Engineer: The target is chorismate mutase from Halioglobus: MKLLSIIVFSLLLPLHASADELPRNLFESINERLHYMEDVALFKAVNYLPIENVQREEVVIEQSKRAAFERGLNPQSIESFFRVQIGIAKAIQFRYRADLLSEPVPKEPVDLNDVIRPELLRLGDEIVSRISDYLTRHGSFDQVPFTEFEAIITVRYVTAAEKQRLFEALKEVEPL

The starting binder is a 75-residue minibinder: MRRAYEYSPEMFRAAALFADAWFDLNEGDDDPGSPEGIEEYFELLDEFLEAYENGKGPDPREQLERYMEAVRERR

Here is the predicted structure of the unmutated complex.
């Protein structure tokens, strides 16, 4: 009787430790990937490159779907999430590029191909891995408050509405 | 097929360099965003990364140049 009561009480205690079960590392990876978008935009501005490259964007989407499938995630649900993330990434780049017209930055850009794109690939894979890890342990993002996500996404040029849209797309990622 | 989550930092660099070279090769002549283009992209990427890993050269850029020359010769 006493041992069963202790076990039941111990199982309830983890439910009160919700802060330790939040996917903060995932949110940090999303923020870090978005944080590169100013460096991308600066490089593109200096080299007279367009911000939008639909063909490369489709390859990024397919890479995320491959990574998702390999980790037991529904590829279409990951596609929806990455399309929102790419849209926000482009919005950051357009907004920063507009500011560069009036406030030039006196620095050489970090190399897009040698430095930035390898990191974007790594972070994209890390994001998918961390989504899979969280869903494996917790089943869904339903217990994750938006306020915890919003607090970690601190990158410039992202609106509250865009953060909400990205968070809703994240919550719709599902297992195979 | 090569899983991205098994990549070292050097493999991610090699993959990024491959993507850039592949889009340069296909600039203006194909639709790399089509289903066929995407399938070719990943087939060639997987071949390149396997060859790079087996060769373990000091610079993936040099290995990529030799690989892309061989790809152009096949076309």
């Amino acid at each position: 009787m006493k041992l069963l009561s202790i076990i039941v009480f111990s199982l309830l205690l983890p439910l009160h430790a919700s802060a330790d079960e939040l996917p903060r590392n995932l949110f940090e990876s999303i923020n870090e990937r978005l944080h590169y978008m100013e460096d991308v935009a600066l490089f593109k501005a200096v080299n007279y490159l367009p911000i939008e490259n639909v063909q490369r964007e489709e390859v990024v989407i397919e890479q995320s779907k491959r990574a998702a499938f390999e980790r037991g995630l529904n590829p279409q649900s990951i596609e929806s999430f990455f399309r929102v993330q790419i849209g926000i990434a482009k919005a950051i780049q357009f907004r920063y590029r507009a500011d560069l017209l009036s406030e030039p930055v006196p620095k050489e850009p970090v190399d897009l191909n040698d430095v930035i794109r390898p990191e974007l690939l790594r972070l994209g894979d890390e994001i998918v891995s961390r989504i899979s890890d969280y869903l494996t342990r917790h089943g869904s993002f339903d217990q994750v408050p938006f306020t915890e996500f919003e607090a970690i996404i601190t990158v410039r040029y992202v609106t509250a509405a865009e953060k909400q849209r990205l968070f809703e797309a994240l919550k719709e990622v599902e297992p195979l | 097929m090569r899983r991205a989550y098994e990549y070292s930092p050097e493999m991610f660099r090699a993959a990024a360099l491959f993507a850039d070279a592949w889009f340069d090769l296909n600039e203006g002549d194909d639709d790399p965003g089509s289903p066929e283009g995407i399938e070719e992209y990943f087939e060639l990427l997987d071949e390149f990364l396997e060859a790079y890993e087996n060769g373990k050269g000091p610079d993936p850029r040099e290995q990529l140049e030799r690989y892309m020359e061989a790809v152009r010769e096949r076309r």

Where do they meet?

Analyst: On a mostly helical, highly charged surface. The binder's first helix lies against the target's Gln55, Arg56 and Val59 and the stretch from Asn113 to Asp125. Its second helix covers target residues from Glu58 to Arg66, and its N-terminal loop reaches the target's Glu70 and Arg71. All structures and outcomes here come from computational prediction, not from an assay.

Engineer: The first trial makes two edits in the binder's first helix, F12M and A16W. What happens?

Analyst: The pair is predicted to diminish binding sharply. In the parent sequence, meaning the best design so far, Phe12 rests on the target's Leu121, Arg122 and Asp125, and Ala16 on its Arg117 and Pro118. The variant cannot be placed reliably. Tryptophan may overfill alanine's space, but losing the ring at 12 could also matter.

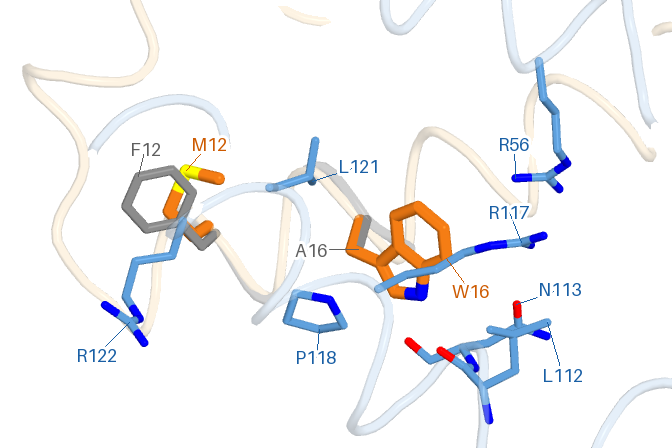
A16W and F12M overlaid on the parent pose near target Arg117, Pro118 and Leu121, with old side chains gray, new ones orange and target residues blue. Only one of the repeated predictions is pictured each time, with dashes for its possible hydrogen bonds; some don't hold up in repeat predictions, and the text doesn't count them.

Engineer: What about A19E, in the same helix?

Analyst: Expect greatly enhanced affinity. Ala19 only grazes the target's Arg56, whereas Glu19 forms a salt bridge with it, so the longer, negative side chain seems to use a previously distant positive charge. Binder Arg13 also gains a salt bridge with target Asp114. This becomes the parent sequence.

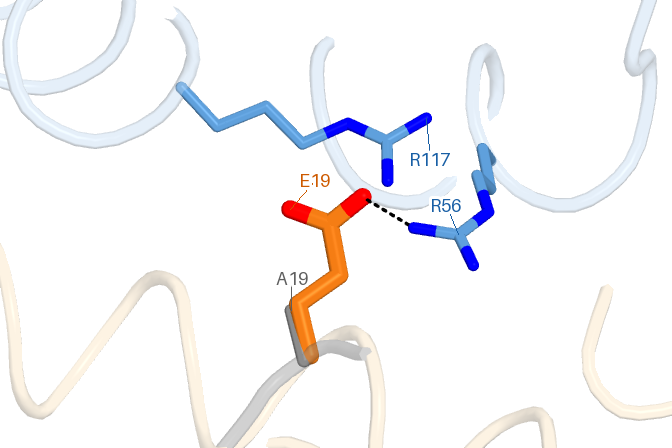
A19E beside target Arg56 and Arg117.

Engineer: And F23Y with Y41W?

Analyst: Predicted binding is greatly diminished. In the parent, Phe23 in the first helix lies against the target's Gln55, Arg56 and Val59, and Tyr41 in the second shares that valine. No dependable arrangement emerges afterward. Both edits enlarge side chains around one small hydrophobic patch, which may leave too little room.

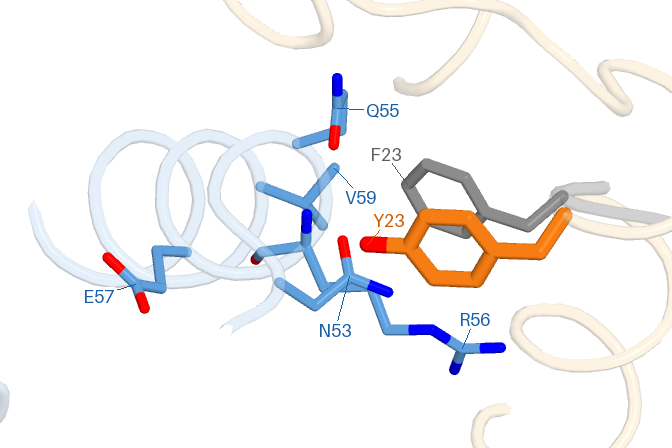
F23Y overlaid on the parent pose near target Gln55, Arg56 and Val59.

Engineer: How do F12L and P32V fare?

Analyst: They are expected to reduce affinity steeply. Phe12 covers the target's Pro118, Leu121 and Arg122, while Pro32, in a binder loop, meets its Gln55. The variant's position is uncertain. Leucine lacks a broad aromatic face and valine lacks proline's backbone restraint, so either could be responsible.

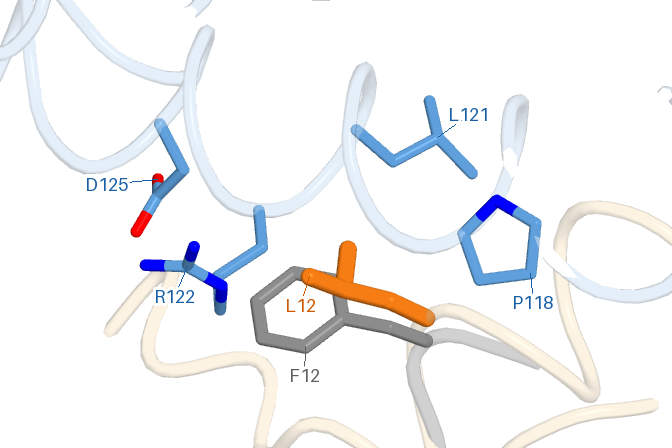
F12L overlaid on the parent pose near target Pro118, Leu121, Arg122 and Asp125.

Engineer: Next, A4I in the N-terminal loop and A15S in the first helix?

Analyst: Together they are predicted to boost binding. Ala4 touches the target's Asp125, and the larger Ile4 also reaches its Gln63. Ser15, like the alanine before it, just brushes target Leu121. Binder Glu19 gains a salt bridge to target Arg117, while binder Asp46 loses one to target Arg66. Extra surface from isoleucine is a plausible cause, though not an isolated one. Both edits carry forward.

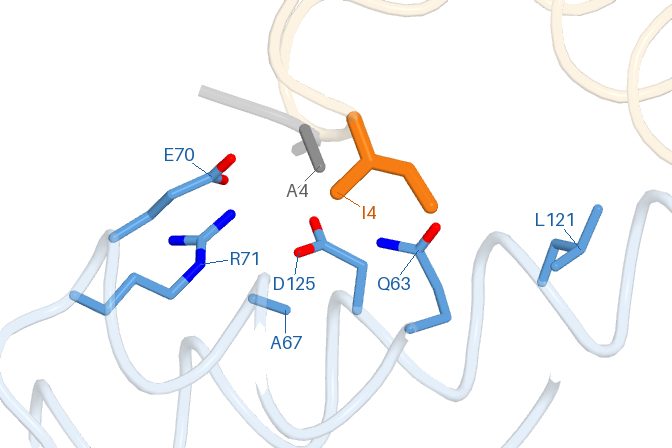
A4I near target Gln63, Ala67, Glu70 and Asp125.

Engineer: What follows from N26L and D30V?

Analyst: Affinity is expected to be reduced. Neither position, in the first helix and the following loop, holds a lasting contact with the target before or after. Yet binder Glu19 loses target Arg117, and binder Pro32 leaves target Gln55. Making these polar residues hydrophobic may disturb the binder's local shape.

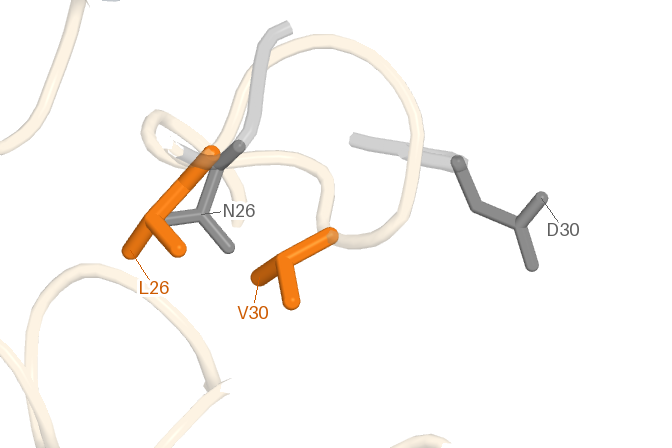
N26L and D30V, with no target residue near enough to draw.

Engineer: Suppose the edits are D20Y and F42E?

Analyst: That is predicted to diminish binding severely. Asp20, in the first helix, forms a salt bridge with the target's Arg56 and a hydrogen bond with its Asn113. Phe42, in the second, spreads over target Glu62, Gln63 and Arg66. The variant has no trustworthy placement. Tyrosine removes a complementary charge, and glutamate puts a like charge near Glu62, so both are suspect.

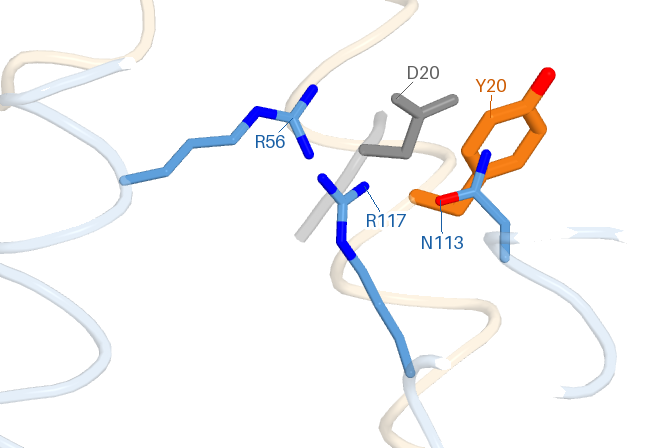
D20Y overlaid on the parent pose near target Arg56, Asn113 and Arg117.

Engineer: What do R13K, F23Y and I38F do together?

Analyst: They are expected to reduce affinity greatly. Arg13 pairs with the target's Asp114 and leans on its Pro118, while Ile38, in the second helix, fits against target Glu58, Val59 and Glu62. The new complex is too uncertain to read. Lysine keeps the charge but loses arginine's flat hydrogen-bonding group, and the other edits may crowd Val59. F23Y recurs here, but again in company.

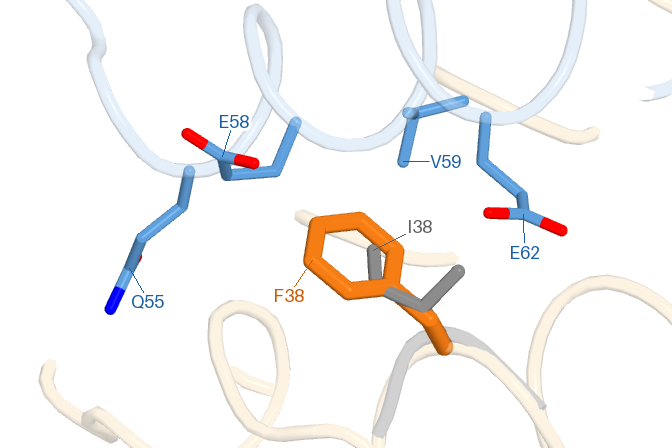
I38F overlaid on the parent pose near target Glu58, Val59 and Glu62.

Engineer: And R13N, L17Y and F23R, all in the first helix?

Analyst: Binding is predicted to be much diminished, with no credible fit to inspect. Asparagine cannot replace Arg13's salt bridge, and tyrosine adds bulk where Leu17 meets the target's Asn113. Arginine at 23 would put a positive charge beside target Arg56. Any of these could contribute.

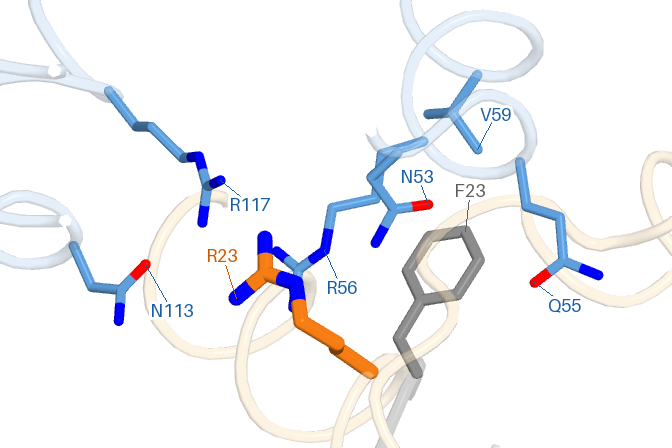
F23R overlaid on the parent pose near target Gln55, Arg56 and Val59.

Engineer: How about R13V with A16Y?

Analyst: A large reduction in affinity is expected, and the binder's placement is unresolved. Valine gives up the charge that pairs with target Asp114. Tyrosine, like tryptophan earlier, puts a large ring where Ala16 sits against target Arg117 and Pro118. That suggests limited room, though position 16 never changes alone.

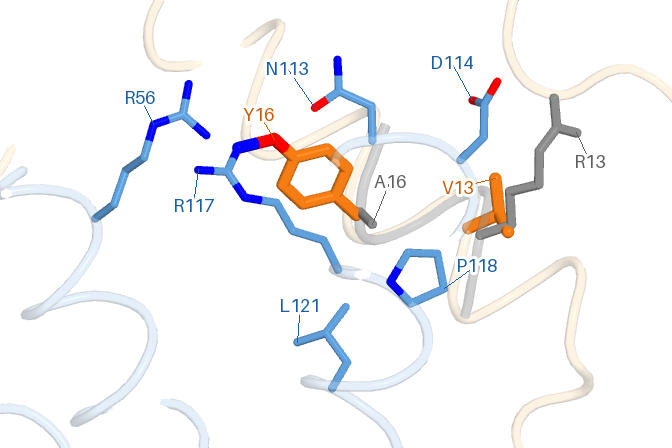
A16Y and R13V overlaid on the parent pose near target Asp114, Arg117 and Pro118.

Engineer: What does W22V do?

Analyst: This single edit is predicted to diminish binding heavily. Neither side chain touches the target consistently, so direct contacts don't explain it. Binder Leu17 loses target Asn113, and binder Glu19 loses target Arg117. Tryptophan may support the first helix from within the binder, a job that small, helix-disfavoring valine would do poorly.

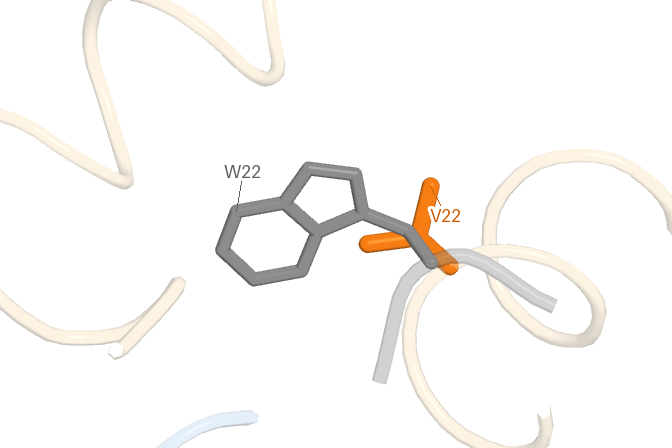
W22V, with no target residue within drawing range.

Engineer: And D30V by itself?

Analyst: It is expected to reduce affinity, so it is unfavorable even without N26L. The position stays clear of the target, but binder Arg3 loses target Glu70 and binder Ile38 loses target Val59. Aspartate may help shape the loop, although the contacts leave the cause open.

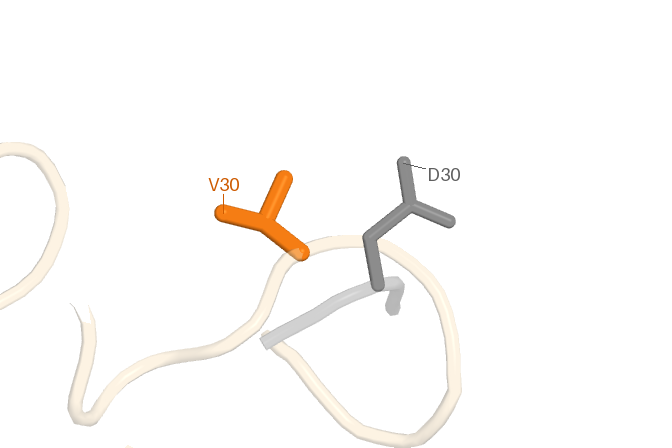
D30V, with no target residue close enough to show.

Engineer: What about R3L and Y5S in the N-terminal loop, along with F12W?

Analyst: The combination is predicted to boost binding. Leu3 keeps Arg3's contact with the target's Glu70. Where Tyr5 rests on target Arg71, Ser5 instead hydrogen-bonds to Glu70 through both backbone and side chain. Binder Ile4 shifts onto target Arg66 and Ala67 and adds its own backbone bond to Glu70. Trp12 covers target Leu121, Arg122 and Asp125, trading away Pro118. A better-seated loop and a broader ring may both help. All three edits enter the parent sequence.

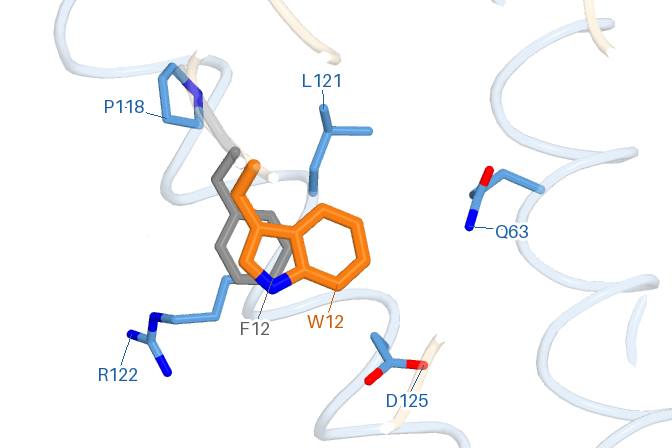
F12W near target Pro118, Leu121, Arg122 and Asp125.

Engineer: How does I38S turn out?

Analyst: Reduced affinity is expected. Ile38 lies across the target's Glu58, Val59 and Glu62, whereas Ser38 scarcely reaches Glu62. A short polar side chain probably leaves the valine and the glutamates' carbon stems less well covered.

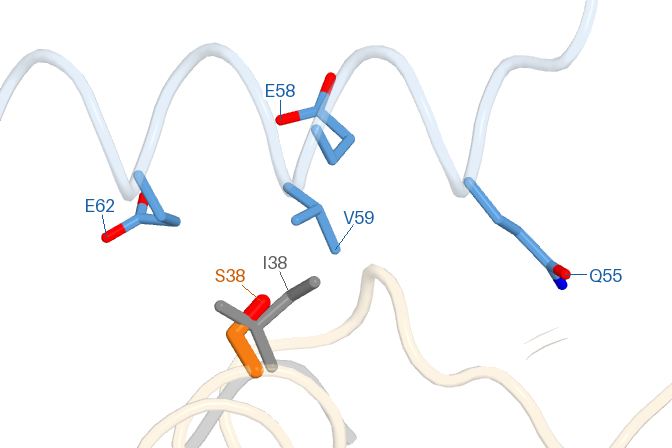
I38S near target Glu58, Val59 and Glu62.

Engineer: And S5H?

Analyst: That edit is predicted to diminish binding. Ser5's hydrogen bonds to the target's Glu70 disappear, and His5 only skims target Glu70, Arg71 and Asp125. Binder Ile4 also loses its bond to Glu70 and its contact with target Ala67. The bulkier ring apparently keeps the loop from sitting close.

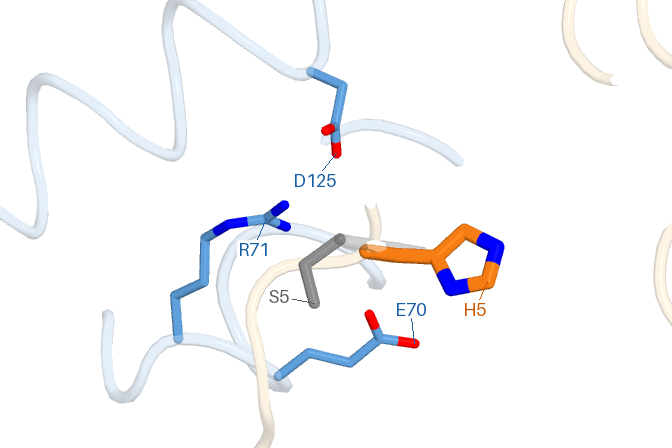
S5H near target Glu70, Arg71 and Asp125.

Engineer: Which design is best overall?

Analyst: The one carrying R3L, A4I, Y5S, F12W, A15S and A19E, which is confidently placed and expected to enhance affinity greatly over the start: MRLISEYSPEMWRASALFEDAWFDLNEGDDDPGSPEGIEEYFELLDEFLEAYENGKGPDPREQLERYMEAVRERR

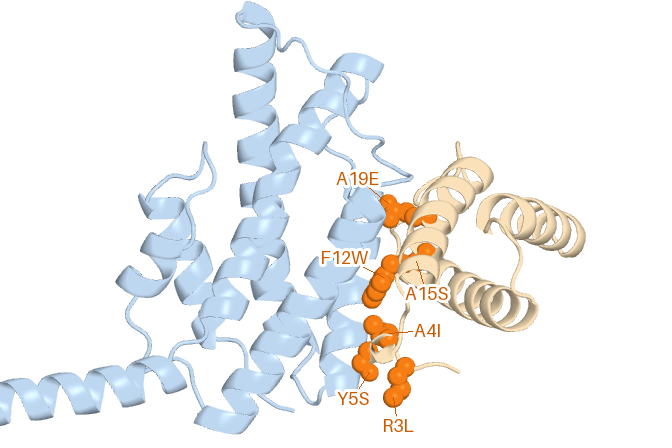
The final complex, with the target pale blue, the binder pale orange and side chains that differ from the start as orange spheres.

Engineer: So what does this target want from a binder?

Analyst: The predictions favor complementary charges around close nonpolar contacts. Binder Glu19 and Asp20 supply acids for the target's Arg56, with Glu19 also reaching Arg117, and binder Arg13 and Arg61 pair with target Asp114. Binder Phe23, Ile38, Tyr41 and Phe42 surround target Val59. In the loop, hydrophobic Ile4 and small, hydrogen-bonding Ser5 suit the patch around target Glu70.

The clearest single-edit evidence supports glutamate at binder position 19, isoleucine at 38 and serine at 5, and warns against valine in place of Trp22 or Asp30, even though both lie outside the interface. Combined edits suggest, less firmly, keeping an aromatic ring at 12 and a small residue at 16, and avoiding extra bulk near the target's Val59 or like charges beside its Arg56 and Glu62.